A nanobody against a PIN domain protein from Methanothrix

The surface covered by the nanobody was a stretch of helices and a short loop, where charged side chains lay among hydrophobic ones. It belonged to a PIN domain-containing protein from an unclassified Methanothrix. Nothing was measured in a lab: the structures and the verdict on each change came from computer prediction.

Target sequence: MESEAVLAILKRCLSEWTLIGSEAIDYEISRIPDIERRCKAERIASISREKIIVDEPIVSRAREIEMHGLKPMDALHLACAERSADVMLTTDDEIVRAAMRMSADIKVRVMNPARWLLDVL

Starting nanobody: EVQLAESGGGLVEPGGSLRLSCAASGRISSIIAMGWGRQAPGKQRELVATISSGGNTLYVDSVKGRFTISRDNAKNTVYLQMNSLKPEDTAVYYCNALIINPSDHPEFSWGQGTQVTVSS

The two are predicted to dock like this:
Amino acid sequence: MESEAVLAILKRCLSEWTLIGSEAIDYEISRIPDIERRCKAERIASISREKIIVDEPIVSRAREIEMHGLKPMDALHLACAERSADVMLTTDDEIVRAAMRMSADIKVRVMNPARWLLDVL
Amino acid sequence: EVQLAESGGGLVEPGGSLRLSCAASGRISSIIAMGWGRQAPGKQRELVATISSGGNTLYVDSVKGRFTISRDNAKNTVYLQMNSLKPEDTAVYYCNALIINPSDHPEFSWGQGTQVTVSS
Repeated sequence: MESEAVLAILKRCLSEWTLIGSEAIDYEISRIPDIERRCKAERIASISREKIIVDEPIVSRAREIEMHGLKPMDALHLACAERSADVMLTTDDEIVRAAMRMSADIKVRVMNPARWLLDVL
Repeated sequence: EVQLAESGGGLVEPGGSLRLSCAASGRISSIIAMGWGRQAPGKQRELVATISSGGNTLYVDSVKGRFTISRDNAKNTVYLQMNSLKPEDTAVYYCNALIINPSDHPEFSWGQGTQVTVSS
């Protein structure tokens, strides 16, 4: 179910939608120990047409987001998404729940990929 | 901690070229991205170019096509090749690194800077 939704979303990113990457995502991909998983992640990341440079305002914003209980790297990803994205998709339910608790303070939607695809189709 | 050592600055005529180097040492595994910023007299520091852990490069518009950032992983060194230099490129150039500090937070580490002067 979720893997099928992710594939459908990625197909749309070749034409209708824009996949946005970041220096933070590149770092996390580079640390994947399994070669096959890392290569797959790199191929998916190559679909992106924009990459976010992490600057001092993003780092400062990430620290604000952490105060709501997110781990530092998760907060950094969310701060990057706020800069340029309409939605951040994640299968990590803790991040989705945290974003729902902060909804007035967060400038980007955070959703599960399968739920989001159902909403927009 | 990450230490950054820049070199390669100098005085050059318009249209000339310079190559900046930045060697990183210390907690290399904590580096998310390395890059270059610059600060012209009376102006705020601006990012110029970055290279991520995966080797992806990004440039600000004013230097695209003229500047090239690259990395030698064996030496933990990042280079900025600056071609077709213009007087408006005159600035102190700073190497930077976005790192994960020991408290697991992202932060910037900056070098001491190297002067680039393009005089007409």

Numbering runs sequentially along each chain, with no antibody scheme. All replacements were in the binder, and each variant was built on and compared with the working design, the best so far.

With S53R/P106V, predicted binding was weaker. Binder Ser53 in CDR2 had only grazed target Asp26, Tyr27 and Ser30, while Pro106 in CDR3 had rested against target Val59 and Leu76. The variant could not be placed reliably, so either the bulky arginine or the loss of proline's rigid ring might have been responsible.

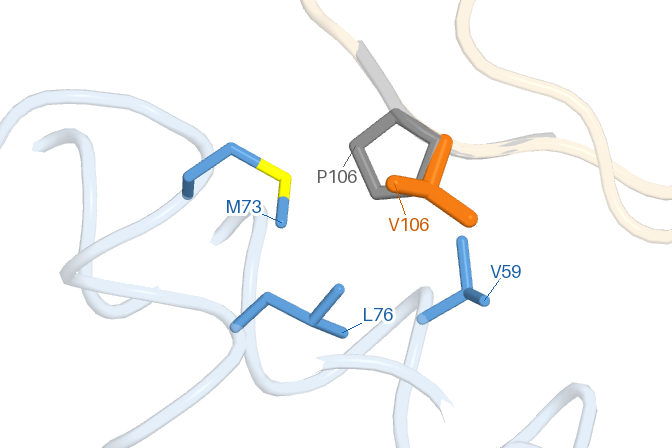
P106V beside target Val59, Met73 and Leu76, with the old side chain gray, the new one orange and target residues blue. These views use one predicted model apiece and draw its polar contacts as dashes; some don't hold up in repeat predictions, and the text doesn't count them.

I32V/N56G was predicted to be severely damaging, and its position on the target was uncertain. Binder Ile32 in CDR1 had touched target Glu23 and Tyr27, and Asn56 in CDR2 had hydrogen-bonded to target Asp26 and touched Lys51. Valine is shorter and glycine has no side chain, so both sites may have lost support.

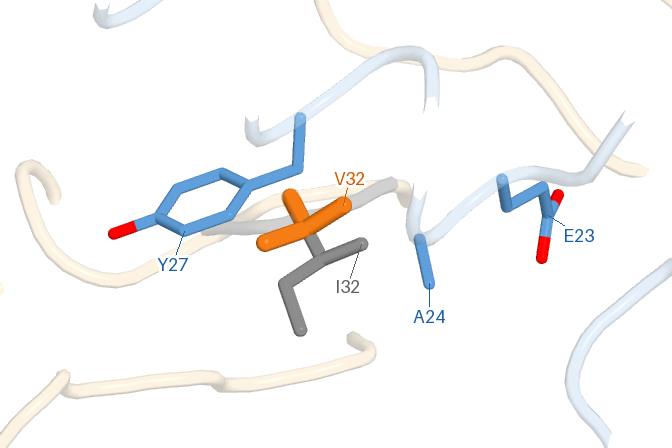
I32V near target Glu23, Ala24 and Tyr27.

I28T left predicted binding essentially unchanged and was not kept. Neither side chain at this CDR1 position made lasting contact with the target, which probably explained the indifference.

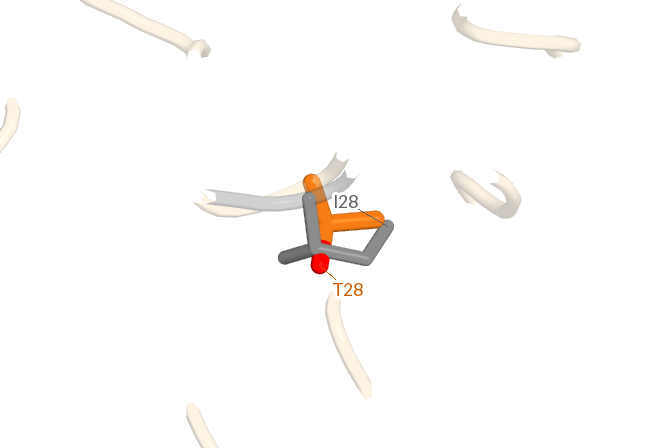
I28T, with no target residue close enough to draw.

For I32V/N56Y, predicted binding was much weaker, with no dependable arrangement of the complex. Tyrosine may have been too large to reproduce binder Asn56's hydrogen bond to target Asp26. However, Ile32 was again shortened and Asn56 again replaced, so the two effects remained entangled.

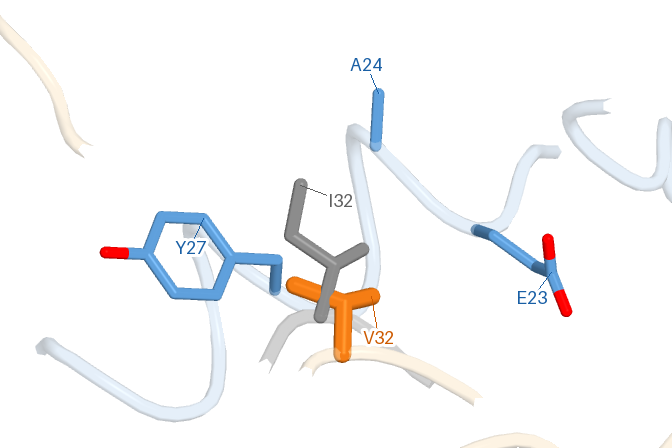
I32V with target Glu23, Ala24 and Tyr27.

S52N alone was predicted to be damaging. In CDR2, asparagine preserved serine's hydrogen bond to target Asp26 but lost the close packing against it. Target Glu23 also exchanged its contact with binder Ala33 for one with Leu58. Keeping a hydrogen bond was apparently not enough when the surrounding fit changed.

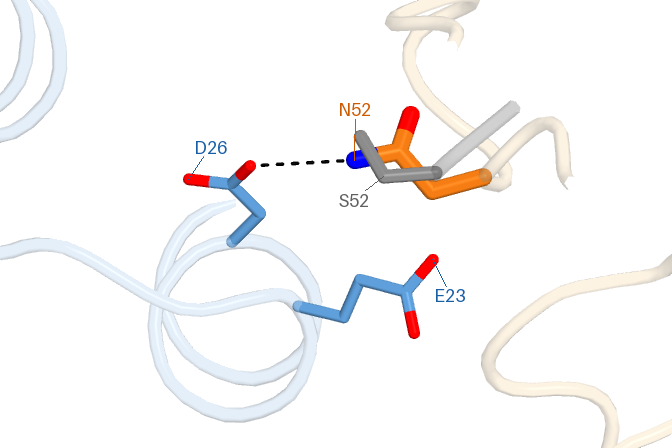
S52N beside target Glu23 and Asp26.

The CDR3 replacement I100L was predicted to be tolerated, though without a gain, and was set aside. Leucine lay against target Tyr27 and Met73 just as isoleucine had, suggesting that this patch accepted either hydrophobic shape.

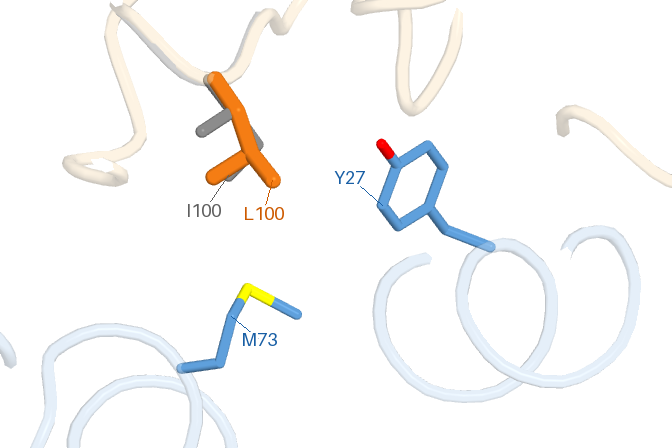
I100L beside target Tyr27 and Met73.

N56H/H105L made predicted binding far weaker and left the binding geometry unresolved. Binder His105 in CDR3 had hydrogen-bonded to target Glu66 and leaned on Pro72. A leucine side chain cannot form that bond, but the simultaneous change at Asn56, the partner of target Asp26, could also have mattered.

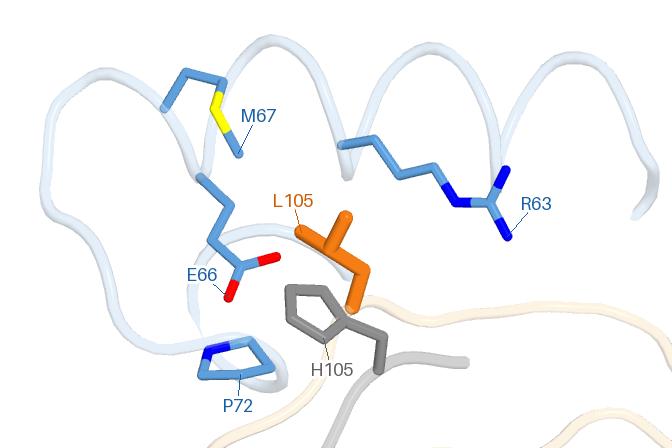
H105L near target Arg63, Glu66, Met67 and Pro72.

I100T had no appreciable effect on predicted binding and was not adopted. The smaller, more polar threonine still reached target Tyr27 but no longer Met73. Binder His105 also lost target Pro72, and Pro106 lost Val59, so these contacts seemed individually dispensable here.

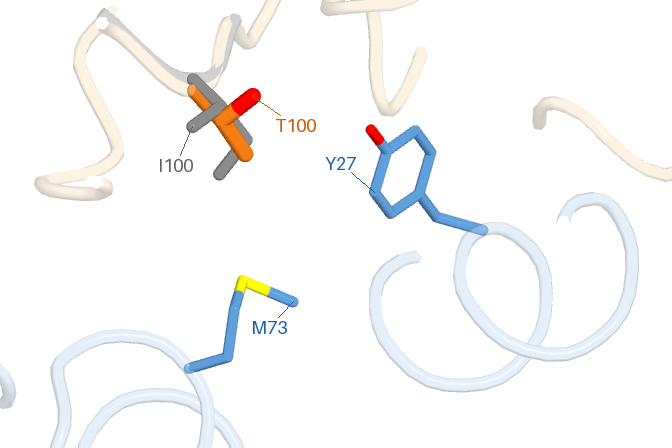
I100T with target Tyr27 and Met73.

The pair S52N/F108Y was predicted to be heavily damaging, and no trustworthy complex emerged. Binder Phe108 in CDR3 had lain across target Asp55, Glu56 and Val59. Since S52N alone had cost less, tyrosine's extra hydroxyl probably added to the harm, perhaps by crowding that surface.

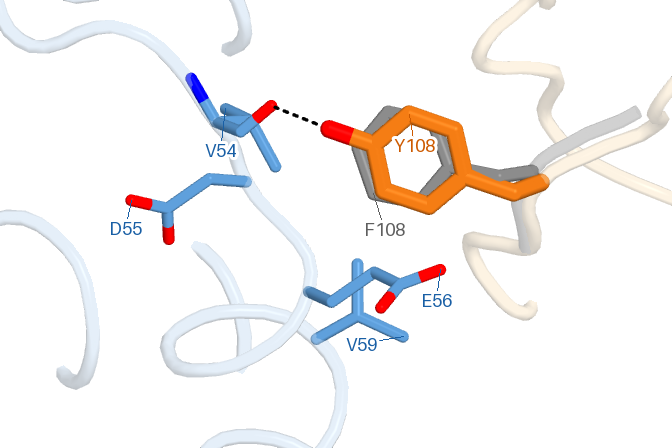
F108Y near target Val54, Asp55, Glu56 and Val59.

With D104I alone, predicted binding fell sharply and the nanobody had no well-defined placement. Binder Asp104 in CDR3 had merely brushed target Pro72, so its contacts did not explain the loss. The aspartate may have supported the loop's shape or suited an exposed position better than isoleucine.

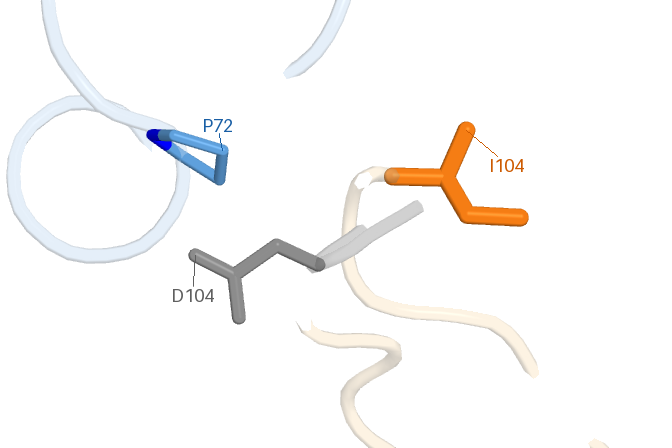
D104I near target Pro72.

S52Y/S53L was also predicted to be very damaging. Two small CDR2 serines, one hydrogen-bonded to target Asp26, gave way to large, mostly hydrophobic side chains. These may have fitted poorly beside that acidic residue, although the modelled complex was too uncertain to show how.

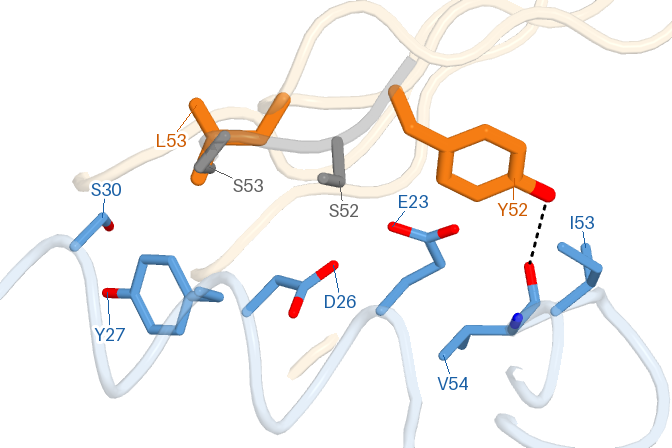
S52Y/S53L near target Glu23, Asp26, Tyr27, Ser30, Ile53 and Val54.

L58A gave stronger predicted binding and entered the working design. Binder Leu58 in CDR2 had contacted target Lys51 and Ile53, whereas alanine touched only Ile53. Removing hydrophobic bulk beside the charged lysine may have let the loop settle more comfortably.

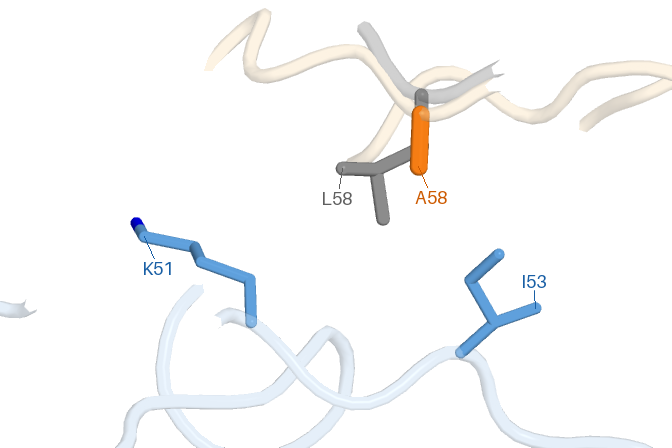
L58A beside target Lys51 and Ile53.

Predicted binding was weaker for S52R/P106V/F108H, in which the nanobody shifted on the target. Binder Arg52 formed a salt bridge with target Glu23 and touched Ile53, replacing serine's bond to Asp26. Binder Val106 met target Val59 where proline had met Leu76, and His108 kept none of phenylalanine's contacts. The hydrogen bonds from binder Ser29 to target Tyr27 and from Thr50 to Glu23 also disappeared. Together, the losses apparently outweighed the new contacts.

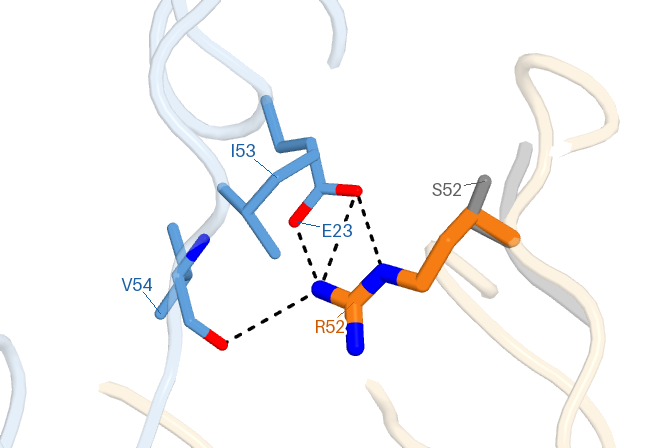
S52R near target Glu23, Ile53 and Val54, with the earlier binder superimposed on the variant's pose.

L98M in CDR3 was predicted to be damaging. Methionine retained leucine's contact with target Val54 and reached Val59, but binder Phe108 lost Val59 and the Ser29 backbone lost its bond to target Tyr27. Despite further gains elsewhere, the longer, flexible side chain may have unsettled its neighbours.

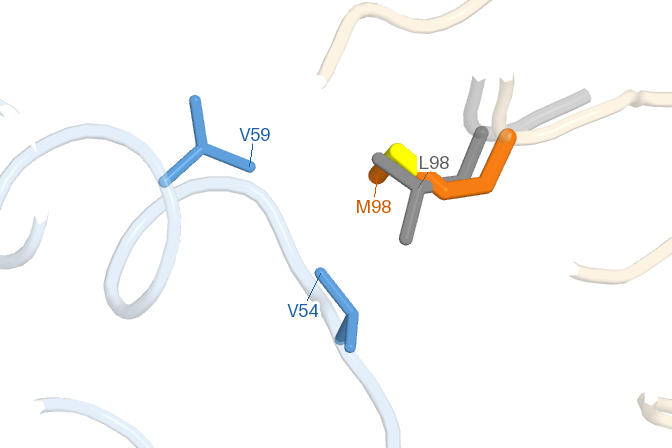
L98M beside target Val54 and Val59.

S52R/N101T was predicted to be advantageous and was carried forward. Binder Arg52 again paired with target Glu23, and this time also hydrogen-bonded to the backbone of Val54. The nanobody shifted, giving up the Ser29 and Thr50 hydrogen bonds and bringing binder Ile32 onto target Val54 and Asp104 onto Met73. Binder position 101 in CDR3 had no persistent contact before or after. Arginine's reach and charge offered the likelier explanation, although neither replacement was tested alone.

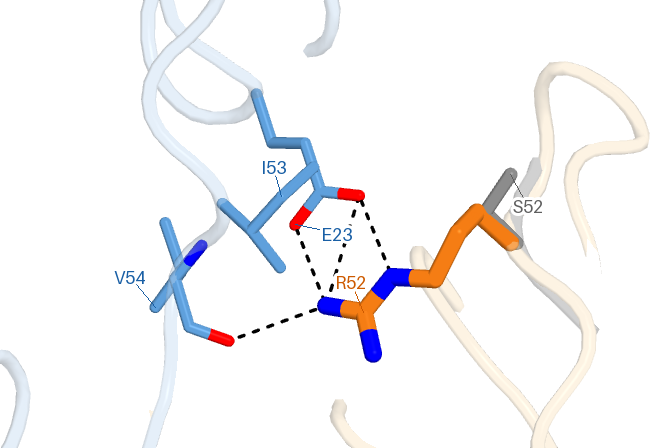
S52R with target Glu23, Ile53 and Val54, the earlier binder again superimposed on the variant's pose.

P102S/H105R/F108H strengthened predicted binding, and all three CDR3 replacements joined the working design. Binder Arg105 made a salt bridge with target Glu66 where histidine had made a hydrogen bond, and stayed against Pro72. Binder His108 exchanged phenylalanine's packing for a hydrogen bond to target Glu56, while position 102 remained out of steady contact. Better pairing with the two glutamates plausibly helped, but the credit could not be divided. F108H had also appeared in a weaker variant, so its value may have depended on its neighbours.

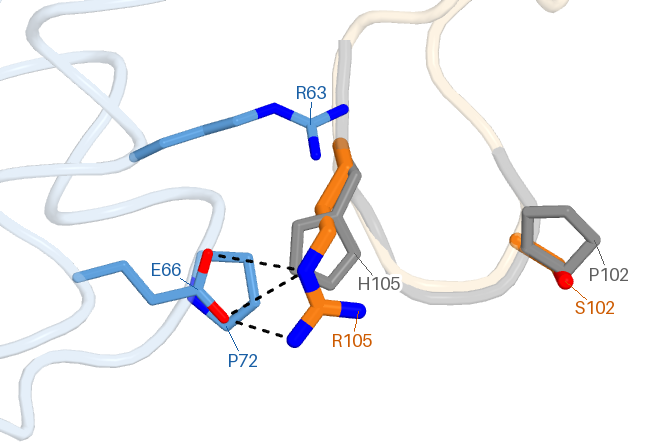
H105R/P102S with target Arg63, Glu66 and Pro72.

D104I/R105Y left predicted binding far weaker and the placement doubtful. By then binder Asp104 formed a salt bridge with target Arg31 and touched Met73, while Arg105 paired with Glu66. Two uncharged side chains could sustain neither bridge, though D104I had already been costly by itself.

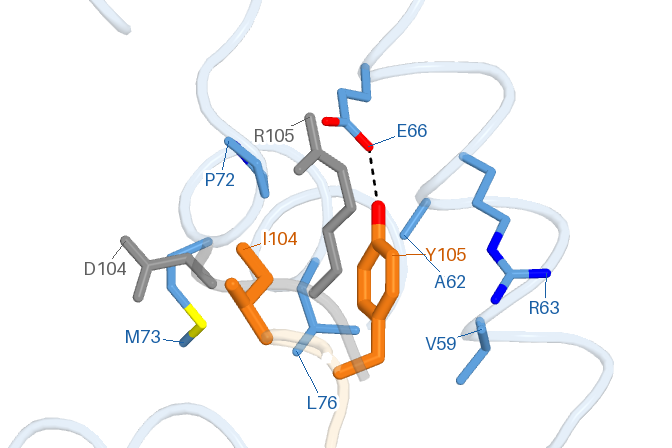
R105Y/D104I near target Val59, Arg63, Glu66, Pro72, Met73 and Leu76.

I32T/R52K was predicted to be strongly damaging, with no reliable model of the complex. Threonine put a hydroxyl where binder Ile32 had met hydrophobic target Val54. Lysine kept the charge of binder Arg52 but lacked the branched tip that could engage both target Glu23 and the Val54 backbone. Either change might have caused the loss.

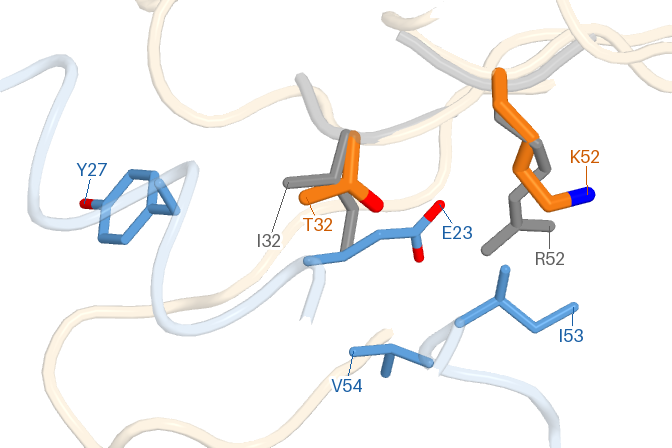
R52K/I32T near target Glu23, Tyr27, Ile53 and Val54, with the variant superimposed on the earlier design's pose.

The best design overall carried S52R/L58A/N101T/P102S/H105R/F108H. Its predicted binding was much stronger than that of the starting nanobody, although its modelled interface was only moderately certain.

Final nanobody: EVQLAESGGGLVEPGGSLRLSCAASGRISSIIAMGWGRQAPGKQRELVATIRSGGNTAYVDSVKGRFTISRDNAKNTVYLQMNSLKPEDTAVYYCNALIITSSDRPEHSWGQGTQVTVSS

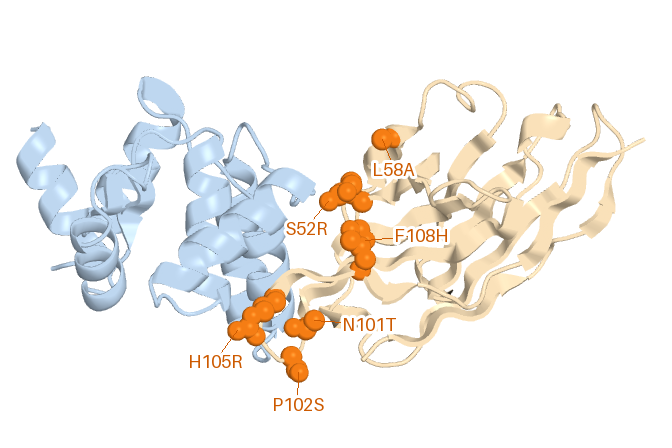
The whole final complex, with the target pale blue, the binder pale orange and side chains that differ from the start as orange spheres.

For this target, the predictions favored hydrophobic contacts supported by complementary polar and charged pairs. Binder Ile32, Leu98 and Pro106 gathered on target Val54, with Pro106 also covering Val59 and Leu76. The polar partners were binder Arg52 for target Glu23 and the Val54 backbone, Asp104 for Arg31, Arg105 for Glu66, and His108 for Glu56. A small side chain was preferred at binder position 58, while position 100, against target Tyr27, accepted isoleucine, leucine or threonine.

The predictions argued against asparagine at binder position 52, methionine at 98 and isoleucine at 104. With less certainty, because these changes came only in combinations, they also discouraged shrinking Ile32, enlarging Ser53, replacing Asn56 or Pro106, using lysine or tyrosine at 52 or tyrosine at 108, and putting leucine or tyrosine at 105, opposite target Glu66.